Researcher: The target is a response regulator receiver protein from Fischerella thermalis.

Target sequence: MKKILLIDDNKDFRSEICQSLIKMNFHVTEAANSFVGLQLAKEHYSNLNLIICDIDMPKLDGYIIFNELRKTFKITQVPFIFLTSSGKYESHKKAIEMGAKYYLIKSLDLYKILHIICTYLITQN

Starting nanobody, numbered sequentially along the chain: QVQLVESGGGLVQPGRSLRLSCAASGYTISGSFVAWYRQAPGKQRELVASIFFDDYTYYADSVKGRFTISRDNGKNTVYLQMNSLKPEDTAVYYCNVAASGYWGQGTQVTVSS

Co-folded model of the target and the binder:
Amino acid sequence: MKKILLIDDNKDFRSEICQSLIKMNFHVTEAANSFVGLQLAKEHYSNLNLIICDIDMPKLDGYIIFNELRKTFKITQVPFIFLTSSGKYESHKKAIEMGAKYYLIKSLDLYKILHIICTYLITQN
Amino acid sequence: QVQLVESGGGLVQPGRSLRLSCAASGYTISGSFVAWYRQAPGKQRELVASIFFDDYTYYADSVKGRFTISRDNGKNTVYLQMNSLKPEDTAVYYCNVAASGYWGQGTQVTVSS
């Protein structure tokens, strides 16, 4: 069973995505802030299939979390998806340059977000 | 252990129909995200159709309007109804459940005069 860490400080959005993923038989661990998210990611790194991380968090943004994991483990062995409220070209370009697999805009409808997550996990087999 | 078994493929003439089945064992398919993929010789595997936990569906543009994905939870099975088949639909068809990460052996569909 695929294991997902979801890091997002927006309670309503995080809950909606989490509940949908649980209904689809994923194991989901939630983090409401970047500090807890980074700690859980480091602790569970070898057991995670996907980290989904909001970029726009106070203090430690999603880019910092991504880079810290790459540095600590020397490679990105767990796939990592950024989420953002902004669809700006500069943010997308930065994520791709950092080696992120996917970059998702939160304003996409729920089914588009879930479809990308699910098809990503299928194709990574 | 999860097993997915695809069936219902065959050789048919253009314009005809086939119904593919994806039967799951060791896994309850109700609620799951299930997708049909296909792979033609020498080509990359491509998404065909998906069905969500609440029966919301997605179709690739190349099959929209011709193919229908559905689920029968009582039979623990997902179907792909393929109407108006074209030679371009010739491929091995696979189903996959996102949470399980397993691929079956697939079922061959050949559309030829």
């Amino acid at each position: 069973m695929k294991k997902i860490l979801l890091i997002d400080d927006n309670k309503d959005f995080r809950s909606e995505i989490c509940q949908s993923l649980i209904k689809m038989n994923f194991h989901v661990t939630e983090a409401a802030n970047s500090f807890v998210g980074l700690q859980l990611a480091k602790e569970h790194y070898s057991n995670l299939n996907l980290i989904i991380c909001d970029i726009d968090m106070p203090k430690l943004d999603g880019y910092i979390i991504f880079n810290e994991l790459r540095k600590t483990f020397k490679i990105t062995q767990v796939p990592f998806i950024f989420l953002t409220s902004s669809g700006k070209y500069e943010s997308h370009k930065k994520a791709i340059e950092m080696g992120a697999k996917y970059y998702l805009i939160k304003s996409l409808d729920l089914y588009k977000i879930l479809h990308i997550i699910c098809t990503y996990l299928i194709t990574q087999n | 252990q999860v097993q997915l078994v695809e069936s219902g493929g065959g050789l048919v003439q253009p314009g005809r129909s086939l119904r593919l089945s994806c039967a799951a064992s060791g896994y309850t398919i109700s609620g799951s995200f299930v997708a049909w993929y296909r792979q033609a010789p020498g080509k990359q595997r491509e998404l065909v159709a998906s069905i969500f936990f609440d029966d919301y569906t997605y179709y690739a543009d190349s099959v929209k309007g011709r193919f229908t994905i559905s689920r029968d939870n009582g039979k623990n099975t997902v179907y792909l109804q393929m109407n108006s088949l074209k030679p371009e639909d010739t491929a091995v068809y696979y189903c996959n459940v996102a949470a399980s990460g397993y691929w079956g052996q697939g079922t061959q569909v050949t559309v030829s005069s």

Modeller: All structures and changes in binding here are computer predictions, with nothing measured in the lab.

Researcher: What does leucine in place of Phe53, in the nanobody's CDR2, do?

Modeller: The predicted effect is strongly negative. Phe53 rests against Lys23 and Met24 on a target helix, and with leucine no reliable complex emerges. The smaller side chain may cover too little of that patch in this setting, so the starting design remains the template.

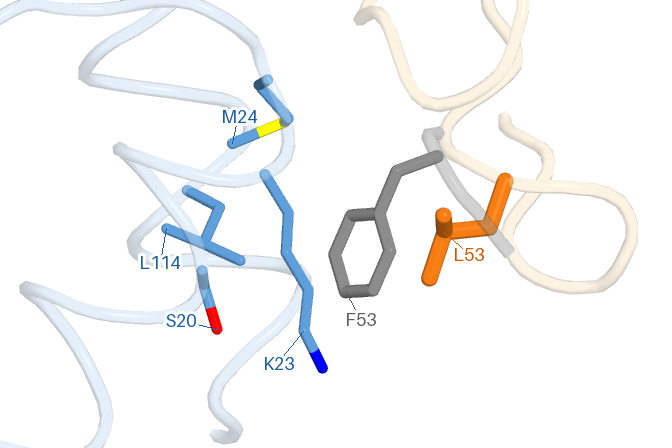
Leucine in place of Phe53, overlaid on the earlier pose near target Ser20, Lys23, Met24 and Leu114, with the old side chain gray, the new one orange and target residues blue. Throughout, dashed lines are the polar contacts of just the one model drawn; the text counts only contacts that most of the models share.

Researcher: How about asparagine in place of Asp54 in CDR2, with aspartate in place of Asn96 in CDR3?

Modeller: The pair is heavily disfavored by the calculation. Asp54 hydrogen-bonds to the target's Tyr111, while Asn96 lies against its Ile122. A charge beside that isoleucine could be costly, but the variant has no dependable pose and the two effects cannot be separated.

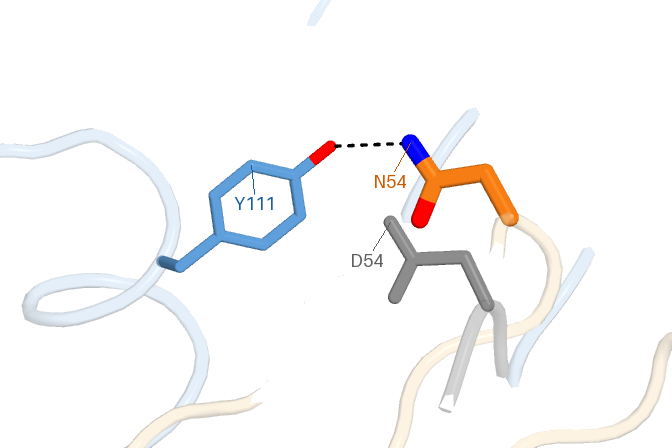
Asparagine in place of Asp54, beside target Tyr111.

Researcher: And threonine in place of Ser50, in CDR2?

Modeller: That is predicted to diminish binding sharply. Ser50 hydrogen-bonds to the target's His115. Threonine also has a hydroxyl, yet its placement on the target is uncertain, perhaps because the extra methyl crowds the site.

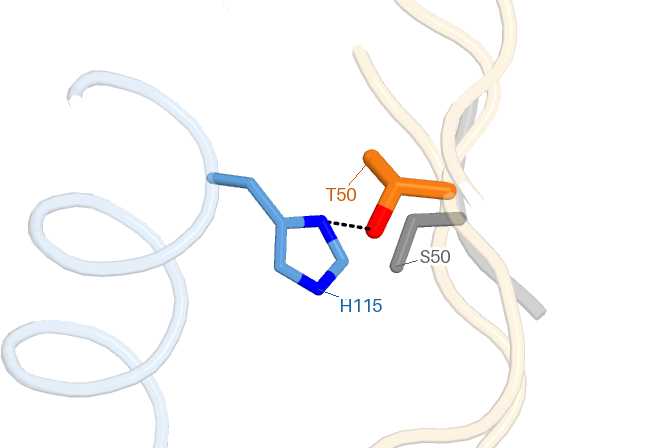
Threonine in place of Ser50, with target His115.

Researcher: What happens with tyrosine in place of Phe53?

Modeller: The predicted effect is neutral. The ring still lies on the target's Lys23 and Met24, and the added hydroxyl brings no apparent benefit. The template keeps phenylalanine.

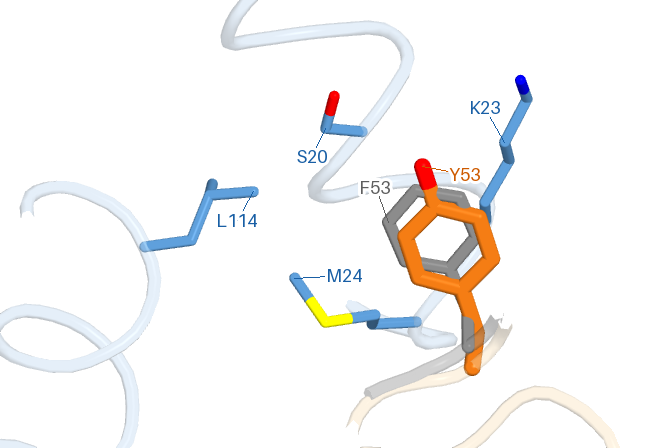
Tyrosine in place of Phe53, near target Ser20, Lys23, Met24 and Leu114.

Researcher: Next door in CDR2, what about proline in place of Phe52?

Modeller: It is strongly disfavored by the calculation. Phe52 sits against Tyr111, Leu114 and His115 on a target helix, whereas the proline variant finds no convincing fit. Proline probably lacks the reach, and may also distort the backbone.

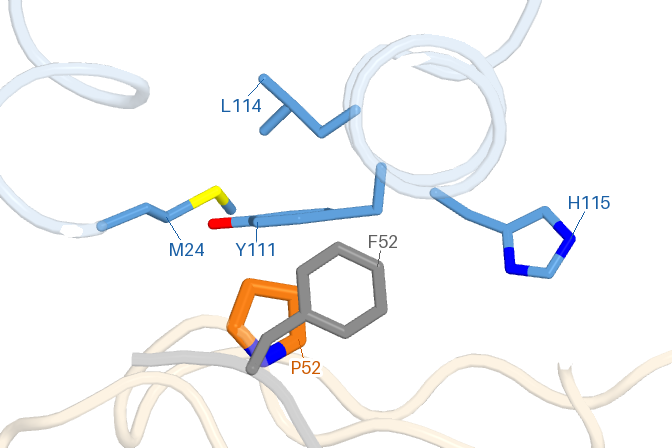
Proline in place of Phe52, with target Met24, Tyr111, Leu114 and His115.

Researcher: How does phenylalanine in place of Tyr56, also in CDR2, fare?

Modeller: Its predicted effect is severely negative. Tyr56 leans on the target's Tyr111, and removing just its hydroxyl leaves the complex poorly defined. No hydrogen bond from that hydroxyl to the target is evident, so the contacts don't explain this.

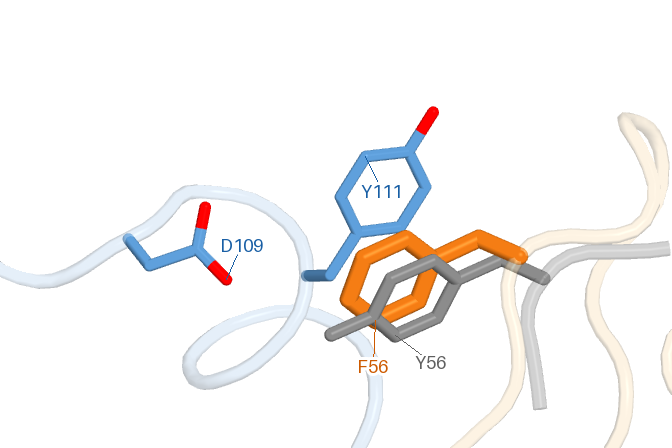
Phenylalanine in place of Tyr56, near target Asp109 and Tyr111.

Researcher: And lysine in place of Tyr56?

Modeller: Lysine is predicted to diminish binding. It still lies along the target's Tyr111, and framework Leu47 now meets target His115. However, Phe33 in CDR1 loses the target's Thr119 and Ile122, which may account for the decline.

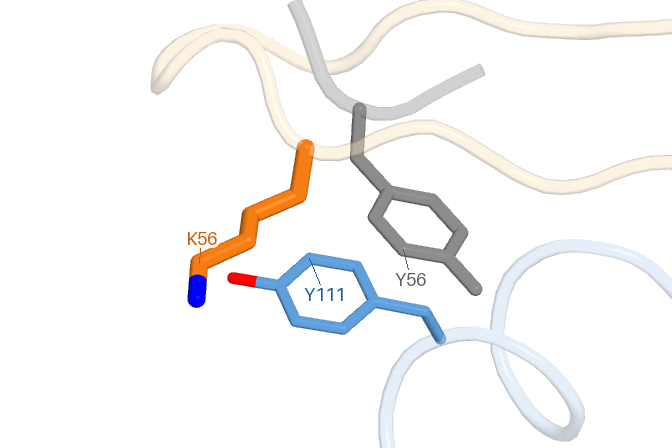
Lysine in place of Tyr56, beside target Tyr111.

Researcher: What comes of tryptophan in place of Phe52?

Modeller: The predicted effect is very negative. No trustworthy pose replaces the one with phenylalanine against the target's Tyr111, Leu114 and His115. The rigid double ring may be too bulky there.

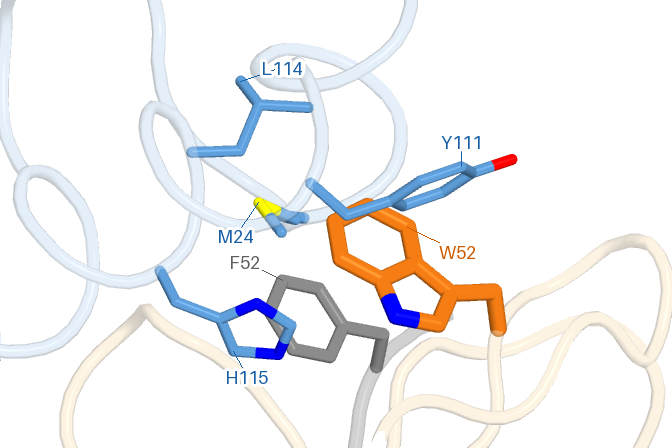
Tryptophan in place of Phe52, with target Met24, Tyr111, Leu114 and His115.

Researcher: Suppose we take alanine in place of Ser30 in CDR1 and leucine in place of Ala99 in CDR3?

Modeller: Together they are predicted to diminish binding greatly. Ser30 only grazes the target's Asn25. Ala99 nestles against target Asn25 and Phe26 and makes a backbone-to-backbone hydrogen bond with Lys2. Leucine might disturb that arrangement, but with two mutations and an unreliable pose, the cause stays open.

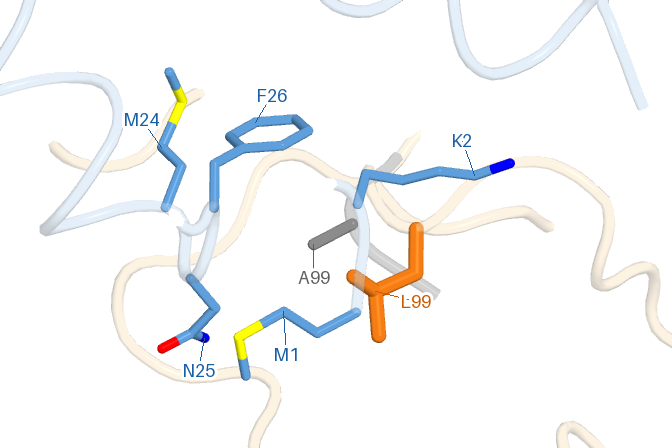
Leucine in place of Ala99, overlaid on the earlier pose near target Met1, Lys2, Met24, Asn25 and Phe26.

Researcher: What about asparagine in place of Gly31, in CDR1?

Modeller: This is favored by the calculation and becomes the template. Both residues merely brush the target's Lys23 and Met24, so direct contacts don't explain the gain. Replacing a flexible glycine might steady the loop.

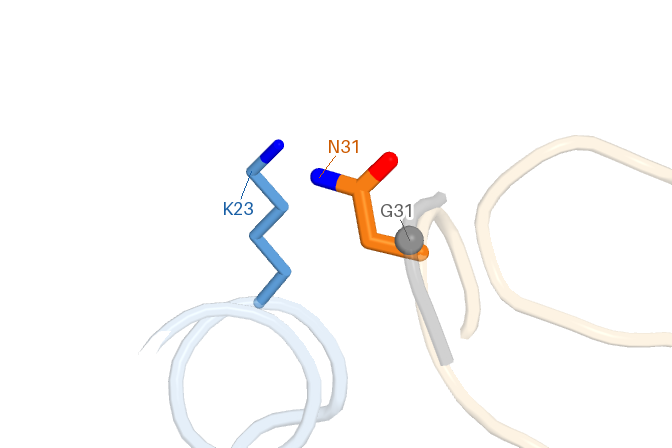
Asparagine in place of Gly31, near target Lys23.

Researcher: On that template, how do asparagine in place of Asp54 and serine in place of Ala98, in CDR3, perform?

Modeller: Their predicted effect is strongly negative. Asn54 keeps the hydrogen bond to the target's Tyr111, but the nanobody shifts. Ala98 fits against target Phe26, Cys118 and Ile122, whereas Ser98 hardly reaches Lys23, Met24 and Asn25. Despite new contacts elsewhere, the nanobody's Phe33 loses target His115, Thr119 and Ile122. A hydroxyl may suit alanine's nonpolar niche poorly, though serine is not tested alone.

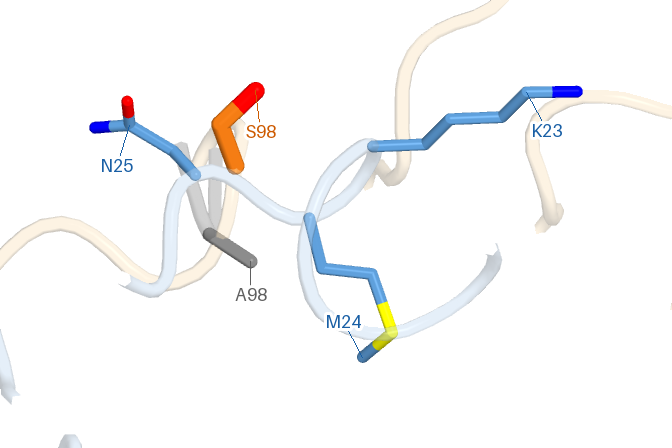
Serine in place of Ala98 near target Lys23, Met24 and Asn25, with the old binder overlaid on the new pose.

Researcher: And methionine in place of Phe52?

Modeller: Methionine is predicted to boost binding, and it joins the template. It keeps the target's Tyr111, Leu114 and His115 and also reaches Met24, bridging two helices. The nanobody's Phe53 gains target Ser20 and Tyr111, and Asn31 settles against Lys23, although Asp54 packs less and Asn96 loses a hydrogen bond to target Asn125. A flexible hydrophobic chain seems to fit where proline and tryptophan do not.

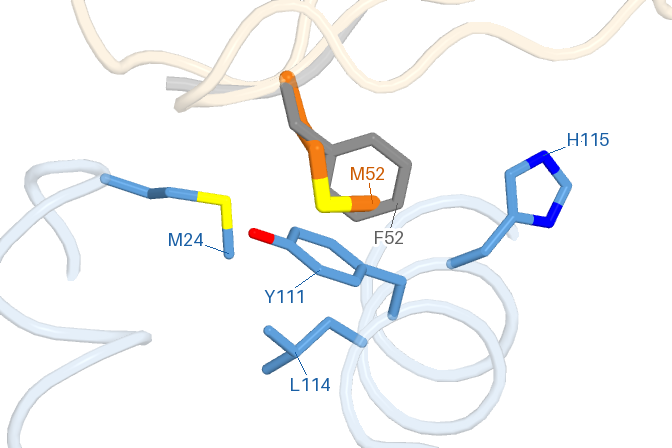
Methionine in place of Phe52, with target Met24, Tyr111, Leu114 and His115.

Researcher: What does glutamate in place of Ala99 do?

Modeller: The calculation shows no real change. Glu99 keeps the target's Phe26 but loses Asn25 and the backbone bond to Lys2. The nanobody's Asn96 and Val97 gain hydrogen bonds to target Asn125, while Ala98 trades Cys118 and Ile122 for Leu121. These changes appear to cancel, and alanine stays.

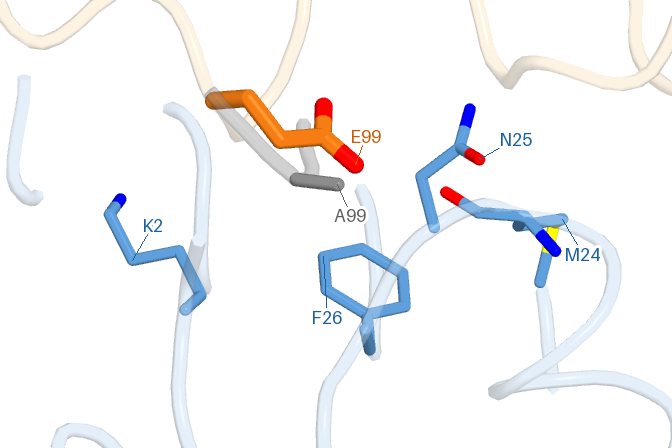
Glutamate in place of Ala99, near target Lys2, Met24, Asn25 and Phe26.

Researcher: How about aspartate in place of Tyr56?

Modeller: It is heavily disfavored by the calculation. Tyrosine's contact with the target's Tyr111 gives way to an uncertain pose. A short, charged side chain is probably a poor cover for that ring.

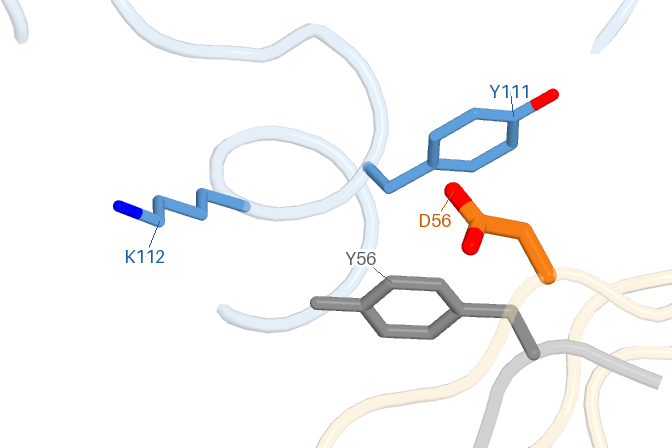
Aspartate in place of Tyr56, near target Tyr111 and Lys112.

Researcher: What about leucine in place of Phe53 together with phenylalanine in place of Tyr58, both in CDR2?

Modeller: The predicted effect is positive, and both enter the template. Leu53 holds the target's Ser20, Lys23 and Met24 but gives up Tyr111 and Leu114. Phe58 lies on target His115, as tyrosine does. Asp54 regains its packing on Tyr111, and Asn96 and Val97 hydrogen-bond to target Asn125, while Asn31, Met52 and Ala98 each lose some contact.

Neither mutation can take sole credit. Leucine alone is strongly disfavored in the starting design, so its effect evidently depends on its neighbors, now including Asn31, Met52 and Phe58.

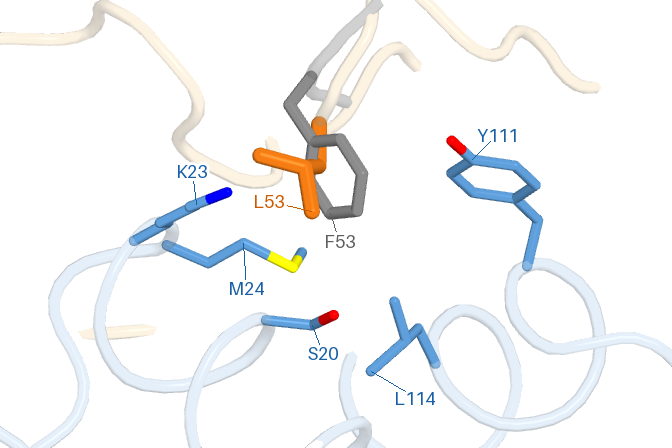
Leucine in place of Phe53, with target Ser20, Lys23, Met24, Tyr111 and Leu114.

Researcher: And methionine in place of Tyr56?

Modeller: Predicted binding is essentially unchanged, so tyrosine stays. Met56 rests on the target's Tyr111, and the nanobody's Met52 regains contact with that ring. In this template, at least, position 56 needs neither an aromatic ring nor a hydroxyl.

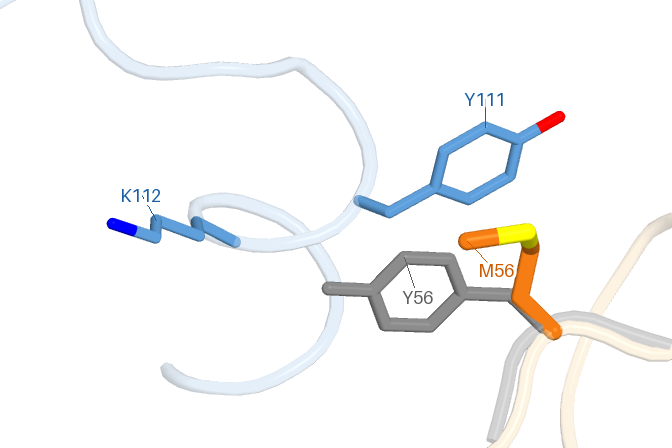
Methionine in place of Tyr56, near target Tyr111 and Lys112.

Researcher: In CDR1, what about histidine in place of both Ser32 and Phe33?

Modeller: The pair is predicted to diminish binding. His32 preserves serine's hydrogen bond to the target's Asn25 and adds packing. But Phe33 spans target Met24, His115, Cys118, Thr119 and Ile122, and His33 retains only Cys118. Hydrogen bonds to target His115 and Asn125 also disappear, though Ala98 and framework Trp103 gain Ile122. The smaller, more polar ring at 33 is a plausible cause, but it is not isolated.

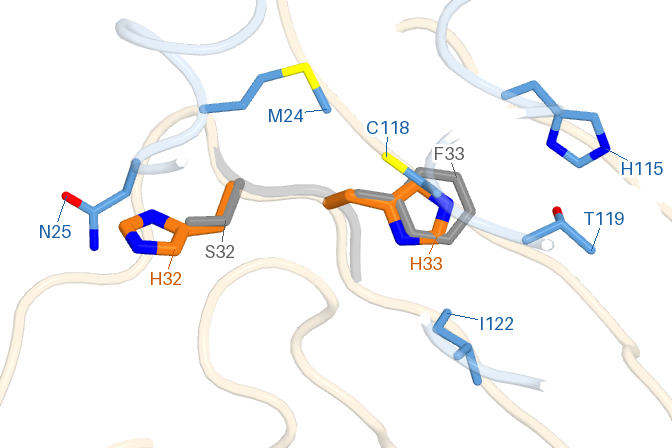
Histidines in place of Ser32 and Phe33, with target Met24, Asn25, His115, Cys118, Thr119 and Ile122.

Researcher: What follows from arginine in place of Ser30 with asparagine in place of Asp54?

Modeller: The predicted effect is neutral, and neither is kept. Ser30 skims the target's Lys23 and Asn25, while Arg30 makes a backbone hydrogen bond to Asn25. Asn54 keeps its hydrogen bond to target Tyr111 but loses the packing, and Met52 picks up that ring. The charge at 54 therefore seems dispensable here, hinting that the partner mutations matter in the earlier Asn54 pairs.

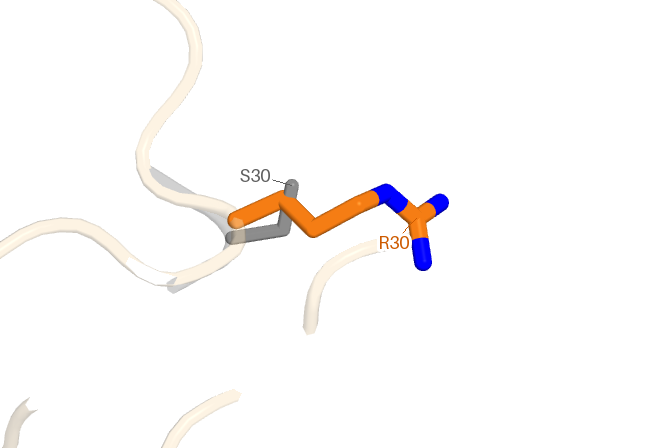
Arginine in place of Ser30, with no target residue close enough to be drawn.

Researcher: Which design comes out best overall?

Modeller: The template carrying Asn31, Met52, Leu53 and Phe58. It is strongly favored over the start by the calculation, and its interface is predicted with confidence.

Its sequence: QVQLVESGGGLVQPGRSLRLSCAASGYTISNSFVAWYRQAPGKQRELVASIMLDDYTFYADSVKGRFTISRDNGKNTVYLQMNSLKPEDTAVYYCNVAASGYWGQGTQVTVSS

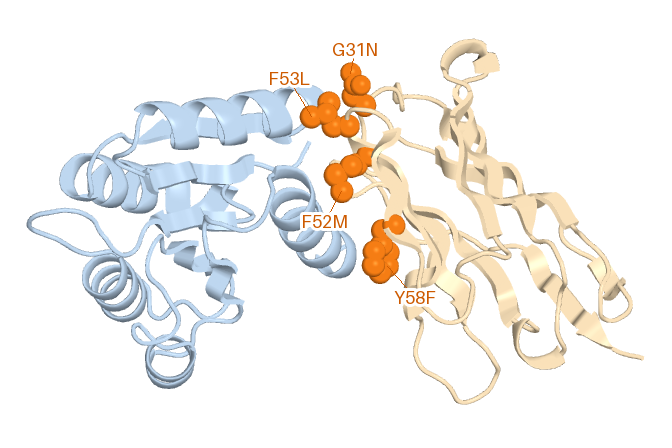
The whole final complex, with the target pale blue, the nanobody pale orange and side chains that differ from the start as orange spheres.

Researcher: So what does this target want from a binder?

Modeller: The predictions favor hydrophobic cover across two target helices, one bearing Met24 and the other running from Tyr111 to Ile122. On the nanobody, that means a broad nonpolar ring at 33, flexible methionine at 52 and a ring at 58 against the target's His115. Position 53 takes an aromatic residue or, with suitable neighbors, leucine. Tyrosine at 56, or methionine in the later template, covers target Tyr111, and alanines at 98 and 99 lie against target Cys118 and Phe26.

Hydrogen bonds surround this core: Tyr27 and Ser32 to the target's Asn25, Ser50 to His115, Asp54 to Tyr111, and CDR3 to Lys2 and Asn125. Asparagine is preferred to glycine at 31, for reasons that remain unclear.

The predictions argue against threonine at 50, proline or tryptophan at 52, and aspartate, lysine or phenylalanine at 56. Histidines at 32 and 33, aspartate at 96, serine at 98 and leucine at 99 are suspect, though seen only in pairs. Above all, they favor keeping Phe33 seated, since it loses contacts in every disfavored variant that still has a reliable pose.